The binder covers a patch of strands, loops and helix on an ATPase from Bacteroidota, where aromatic and aliphatic side chains lie among polar and charged ones. The target sequence may represent a single domain of the protein.

Target: MNEALTILDAVPACTVINTRIMHAPKDQVFSAWAEPDLLKKWWGPNGFSNSFHLFDFSEGGRWSFIMHGPDGRNYPNESQFVKINPPELIVLNHLSNPKFQVQASFEELPDDRTRLGFTMIFPTEEECNALRAFVHEKNEENFNRLEAVLSGM

Starting design, a 90-residue minibinder: MTRKERILEFARELLKRNPNSFGYFLDEAVVLMLEIIERSKKTLEDYLKQVDTGTYLTPEEEDVFGSLKIILGKDAAKELIKFIFEELEK

Predicted starting complex, target first:
Amino acid sequence: MNEALTILDAVPACTVINTRIMHAPKDQVFSAWAEPDLLKKWWGPNGFSNSFHLFDFSEGGRWSFIMHGPDGRNYPNESQFVKINPPELIVLNHLSNPKFQVQASFEELPDDRTRLGFTMIFPTEEECNALRAFVHEKNEENFNRLEAVLSGM
Amino acid sequence: MTRKERILEFARELLKRNPNSFGYFLDEAVVLMLEIIERSKKTLEDYLKQVDTGTYLTPEEEDVFGSLKIILGKDAAKELIKFIFEELEK
């Protein structure tokens, strides 16, 4: 019996939200998250690439990877999936520092479009306030890269 | 090396002590910290107090000094601020 992992409340003081309308069907946008060969192409801000060591896309599954920066530095990352309701919701915990939860939501819109919600929940208001501006800006870059992957599908 | 380059190199060494996933905007935040300190009338002691308490006087200072505190940790962020002040006195 698997214990349920906790989906956090998105309290505004601890939350950074990015939203974008993607010009692709919900199943396709979701697949860009679910398929490691797609995810590695867009995950991260401009100039980053990824090496996945483990990608177990299941509830409780681990995601271990290295982000390779344009600065020549490597950023090891460790995450764990909390909830996966295809094709509508993915929740994961970022386990390496700093700790936070991501909630990705996929809402169907007319004309084969999708409203993608990307919600980051930090453990404290101090962390959220400190990181909000940079994180929000870099998440917008990440969305631009996702759009590029979707357009080439 | 230029002053900016020396400060960036120092900050990158600090990051190695406690790796952090948001280290990817370290360089950008460090450049902004330098720019804030250069135009400010605040003292070294003013900035060290803000980092110690996590209480910042402006939103821009919270974004930059606060983020570097989270990325580097409190002690390393204070070392960086001290280093910047030393470089500006040269």

Structures and outcomes alike are computed, not measured, with each edit's effect inferred from a predicted interface. Every variant is compared with the parent sequence, the best design up to that point.

What happens with Y24T, in the binder's second helix? The variant is predicted to bind more weakly. Tyr24 rests against the target's Pro45, Phe48, Tyr75 and Lys138, whereas the shorter, branched threonine reaches only Phe48 and Tyr75. Whether the lost contacts or threonine's poor fit to helices matters more is unclear. The parent sequence stays as it is.

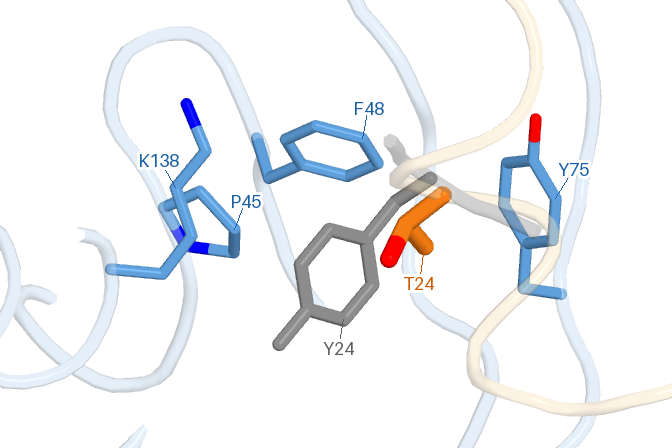
Y24T beside the target's Pro45, Phe48, Tyr75 and Lys138, with the old side chain gray, the new one orange and target residues blue. Dashes in these pictures mark polar contacts in a single prediction; the text follows the consensus of the predictions, so the two can differ.

How does S21Y, in the loop before that helix, fare? Predicted affinity decreases sharply. Ser21 hydrogen-bonds to the target's Asn77, His94 and Ser96 and to the backbone of Asn97. Tyrosine gives up this whole network and lies against the target's Pro45, Phe48 and Met67 instead. The polar niche probably suits a small hydroxyl side chain and has no room for a ring. Ser21 is retained.

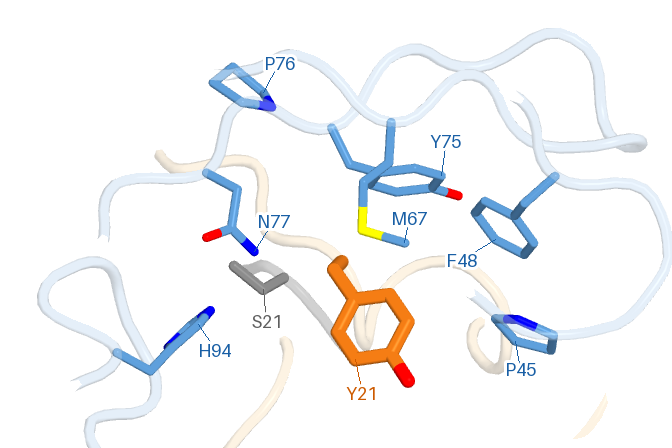
S21Y with the target's Pro45, Phe48, Met67, Tyr75, Pro76, Asn77 and His94.

What does D27W do in the second helix? It is predicted to destabilize the complex. Asp27 forms a salt bridge with the target's Arg73, while tryptophan finds no lasting partner. The binder's Ser21 gains a hydrogen bond to the backbone of the target's Pro76, but this apparently does not make up for the lost charge pair. The edit is dropped.

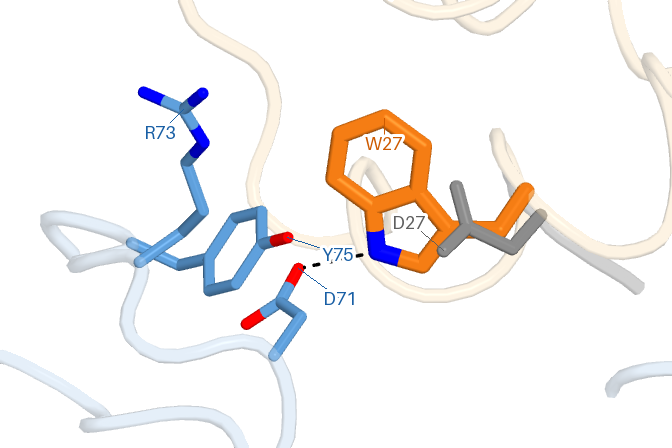
D27W near the target's Asp71, Arg73 and Tyr75.

And L26E, one position earlier? This variant is predicted to bind much worse. Leu26 only grazes the target's Arg73, and with glutamate the binder cannot be placed reliably on the target. So slight a contact does not explain the result. Leucine may support the binder's own fold, which a charge could upset. Leu26 stays.

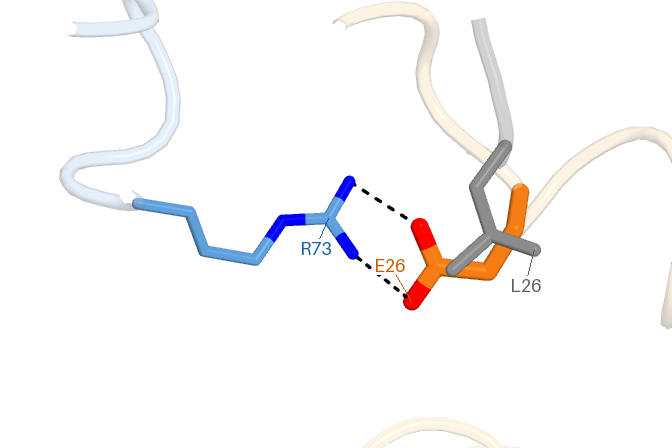
L26E and the target's Arg73.

What follows from Y24L? Predicted affinity decreases. Like threonine, leucine keeps the target's Phe48 and Tyr75 within reach but loses Pro45 and Lys138. The binder's Ser21 also loses its hydrogen bonds to the target's Asn77 and His94, so the cost may come partly from disturbing the neighboring loop. The parent sequence is unchanged.

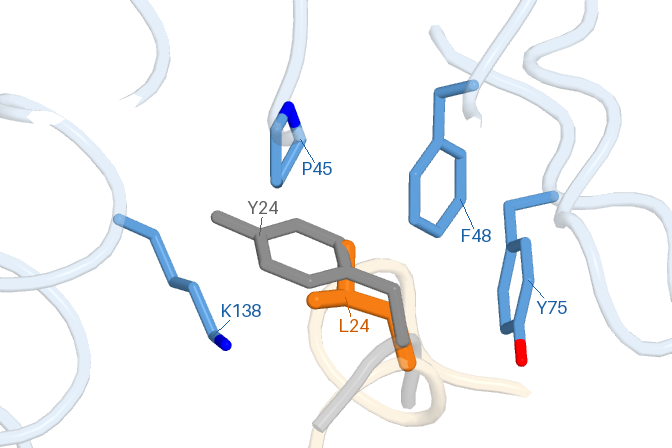
Y24L with the target's Pro45, Phe48, Tyr75 and Lys138.

How does the combination F22S/F25L/E62D/I70L behave? It is predicted to bind far more weakly, and no dependable arrangement of the complex emerges. In the parent sequence, Phe22 in the loop nestles among the target's Pro98, Phe100, Phe122, Leu131 and Val135, and Phe25 meets Leu131, Phe134 and Lys138. From the fourth helix, Glu62 touches the target's Asn129, and Ile70 its Glu127 and Leu131. Putting serine in such a hydrophobic pocket is a plausible cause, but the edits cannot be judged separately. None is kept.

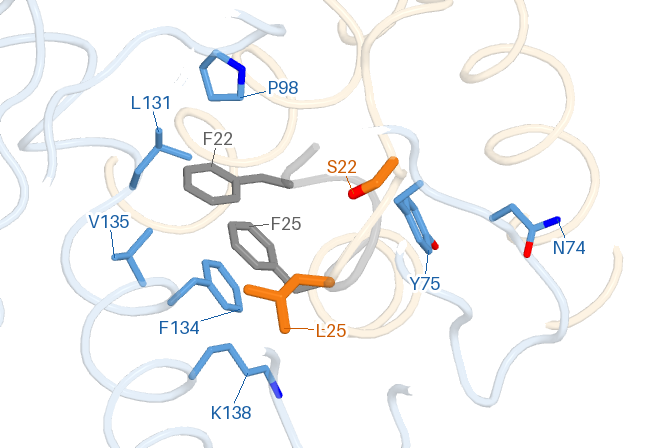
F22S and F25L, with the variant laid onto the parent sequence's pose, near the target's Pro98, Leu131, Phe134, Val135 and Lys138.

What about R12K/D63N/S67A/I70T, spread over the first and fourth helices? The set is predicted to bind worse. Lysine at 12 still puts a positive charge beside the target's Arg73. Asn63 makes firmer contact with the target's Phe134 than aspartate does, and Ala67 touches that ring as serine does. Thr70 keeps the target's Leu131 but loses Glu127. A smaller, more polar residue at 70 may contribute, though it is not isolated here. The variant is set aside.

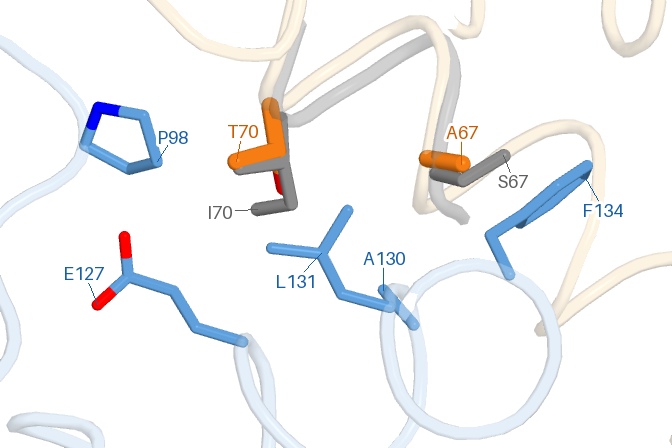
I70T and S67A with the target's Pro98, Glu127, Ala130, Leu131 and Phe134.

What does I70V do alone? The variant is predicted to bind more weakly. Valine meets the same target residues as isoleucine, Glu127 and Leu131, and the binder's Phe25 even gains a contact with the target's Val135. The contacts therefore do not account for the decline, although a side chain shorter by one carbon may fill the space less snugly. Ile70 remains.

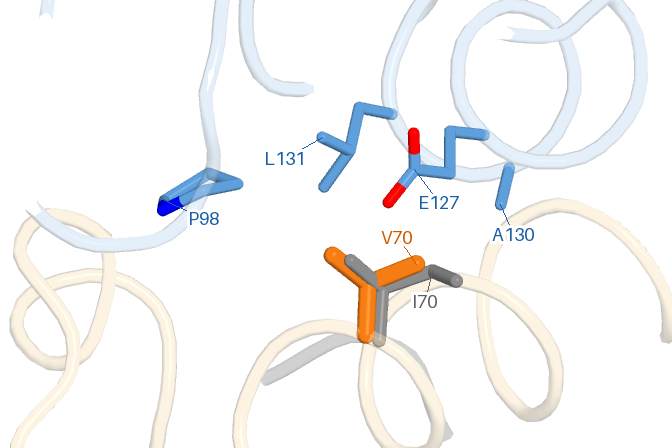
I70V beside the target's Pro98, Glu127, Ala130 and Leu131.

How does G23L, at the start of the second helix, turn out? It is predicted to destabilize the complex. The backbone of Gly23 hydrogen-bonds to the target's Tyr75, and leucine replaces that bond with side-chain contact against the same residue. Having no side chain probably lets glycine bring the backbone close enough to bond. Gly23 is kept.

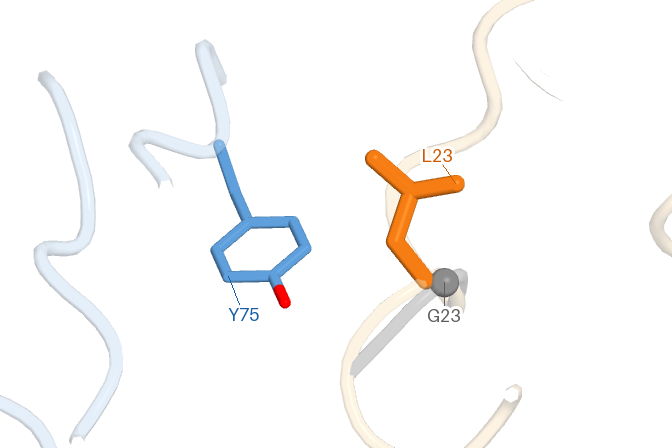
G23L and the target's Tyr75.

What is the effect of R12H, in the first helix? Predicted affinity increases. Arg12 lies against the target's Arg73, positive charge beside positive charge. Histidine, which is mostly neutral, preserves the contact and adds a hydrogen bond, so a likely repulsion becomes an attraction. Elsewhere the binder's Ser21 bonds to the backbone of the target's Pro76, while Tyr24 reaches the target's Met67 and Phe25 its Val135. This variant becomes the parent sequence.

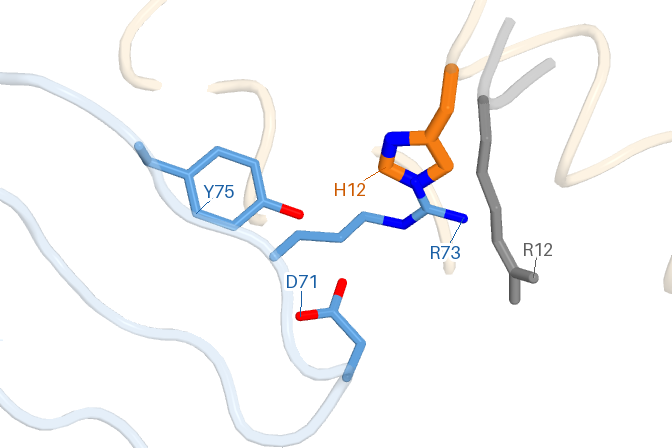
R12H with the target's Asp71, Arg73 and Tyr75.

Where does E62Y, in the fourth helix, lead? The variant is predicted to bind worse. In the current parent sequence Glu62 merely brushes the target's Asn129 and Ala130, and tyrosine makes equally faint contact with Glu126. The ring finds no real surface to cover, but these marginal contacts say little about the cause. Glu62 stays.

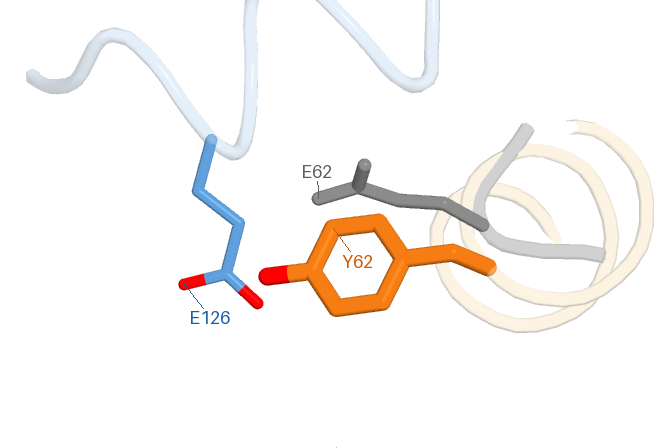
E62Y near the target's Glu126, with the old binder laid onto the new pose.

What happens with F25I, in the second helix? Predicted affinity decreases steeply. Phe25 spans the target's Phe134, Val135 and Lys138, and isoleucine no longer reaches Val135. Other contacts shift too: the binder's Tyr24 trades the target's Met67 for Lys138, and its Ser67 and Ile70 pick up the target's Ala130. With these neighbors, the ring seems to fill the space better than a branched chain. The edit is not adopted.

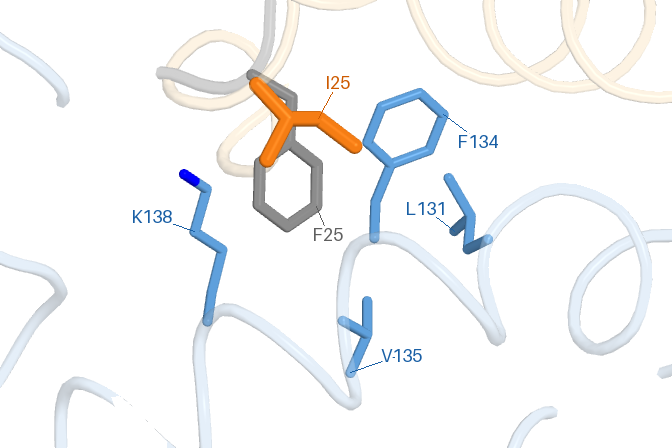
F25I with the target's Leu131, Phe134, Val135 and Lys138.

How does A29I, a turn further along, compare? It is predicted to stabilize the complex. Alanine and isoleucine both touch the target's Phe134, but the larger hydrophobic side chain presumably covers more of the ring. The binder's Ile71 also gains contact with the target's Leu131, while its Glu28 loses a salt bridge to the target's Lys138. Ile29 joins His12 in the parent sequence.

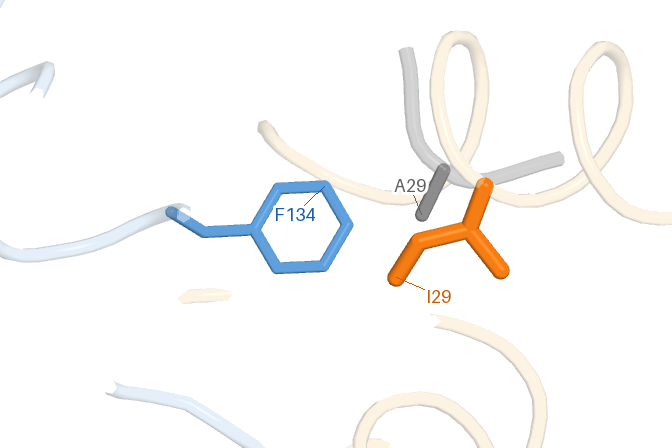
A29I against the target's Phe134.

What comes of I70A? The variant is predicted to bind more weakly. Ile70 now lies along the target's Glu126, Glu127 and Leu131, of which alanine retains only Leu131. The binder's Asn20 gains a contact with the target's Pro98, but together with the valine result, this suggests that position 70 needs isoleucine's bulk. The parent sequence keeps it.

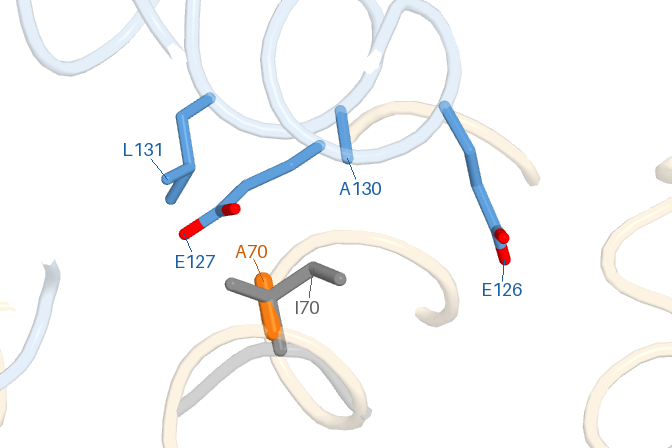
I70A beside the target's Glu126, Glu127, Ala130 and Leu131.

What does Y24G do? Predicted affinity is essentially unchanged. Tyr24 covers the target's Pro45, Phe48, Met67 and Tyr75, while glycine only skims Phe48 and Tyr75. The binder's Glu28 regains its salt bridge with the target's Lys138, which may offset losses that include the bond from the binder's Ser21 to the target's His94. The ring thus appears dispensable here, and its absence alone is unlikely to explain the threonine and leucine results, although those come from an earlier parent sequence. Tyr24 stays in place.

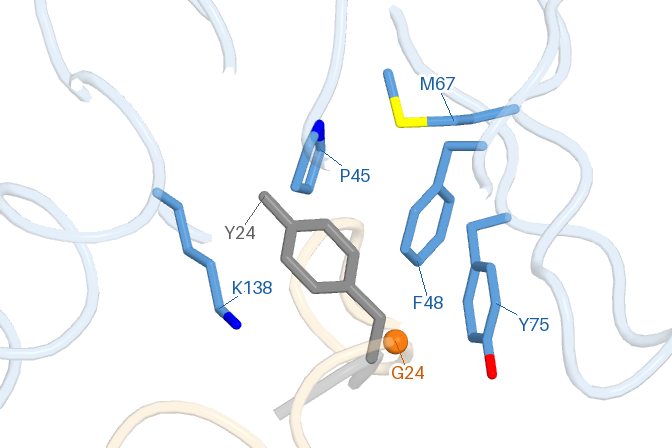
Y24G with the target's Pro45, Phe48, Met67, Tyr75 and Lys138.

How does F25Q/D63N/G66N/I70V perform? It is predicted to bind much worse. Polar Gln25 keeps the target's Phe134 but loses Val135 and Lys138. Asn63 has no stable partner, Asn66 stays as marginal to the target's Ala130 as glycine, and Val70 exchanges the target's Glu126 for Ala130. Reduced hydrophobic contact at 25 and 70 is a reasonable suspect, though the blame cannot be apportioned. The variant is discarded.

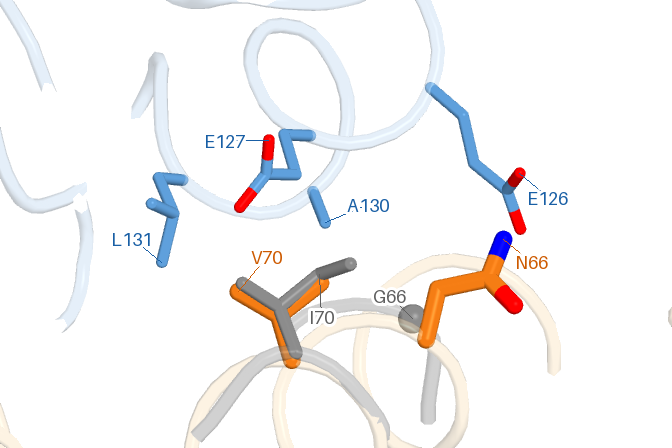
I70V and G66N near the target's Glu126, Glu127, Ala130 and Leu131.

And what of N20S/Y24G/F25I/D63T? The variant is predicted to bind more tightly. In the loop, Ser20 touches the target's Asn97 as asparagine does and adds a hydrogen bond to its backbone. Gly24 makes little contact, Ile25 meets only the target's Phe134, and Thr63 settles against that ring, which aspartate only grazes. The binder's Glu28 recovers its salt bridge to the target's Lys138, and the backbone of Ile70 bonds to the target's Asn97, though Ser21 loses one of its bonds there. Since F25I alone is very costly in an earlier parent sequence, its effect seems to depend on its surroundings, and no single edit can take the credit. The whole set is kept.

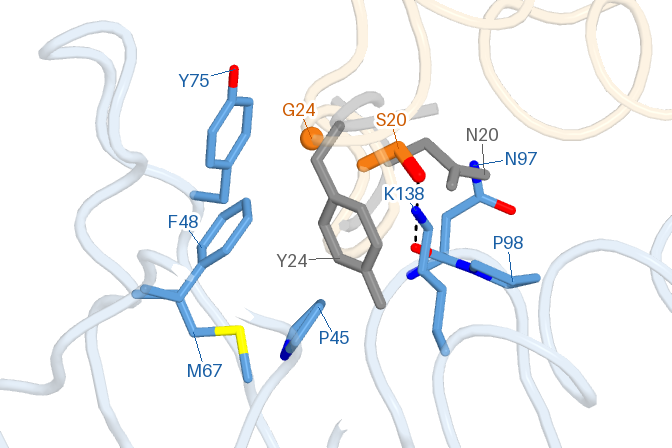
Y24G and N20S with the target's Pro45, Phe48, Met67, Tyr75, Asn97, Pro98 and Lys138.

This variant, R12H/N20S/Y24G/F25I/A29I/D63T relative to the start, is the best overall. It is predicted to bind far more tightly than the starting design, with a confidently modelled interface.

Final design: MTRKERILEFAHELLKRNPSSFGGILDEIVVLMLEIIERSKKTLEDYLKQVDTGTYLTPEEETVFGSLKIILGKDAAKELIKFIFEELEK

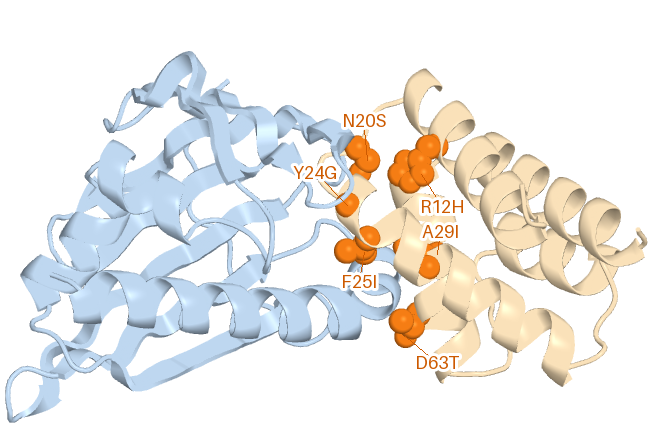
The whole final complex, with the target pale blue, the binder pale orange and side chains that differ from the start as orange spheres.

The predictions favor a binder that combines a polar loop anchor with broad hydrophobic contact. A small serine at 21 bonds into the target's niche of Asn77, His94, Ser96 and Asn97, accompanied by Ser20. Next door, the binder's Phe22 fills the pocket formed by the target's Pro98, Phe100, Leu131 and Val135. The target's Phe134 is surrounded by the binder's Ile25, Glu28, Ile29, Leu32, Thr63 and Ser67, with isoleucine preferred over alanine at 29. Position 70 does best with a full-sized isoleucine against the target's Leu131.

At the edges, the modelled complex favors a neutral hydrogen-bonding residue at 12, facing the target's Arg73, and it pairs the binder's Glu28 and Lys69 with the target's Lys138 and Glu126. The predictions argue against bulk at binder positions 21 and 23, a negative charge at 26, large aromatics at 27 and 62, and trimming at 70. Positions 24 and 25 are best judged with their neighbors: tyrosine with phenylalanine serves the earlier designs, while glycine with isoleucine is favored only as part of a larger set of edits.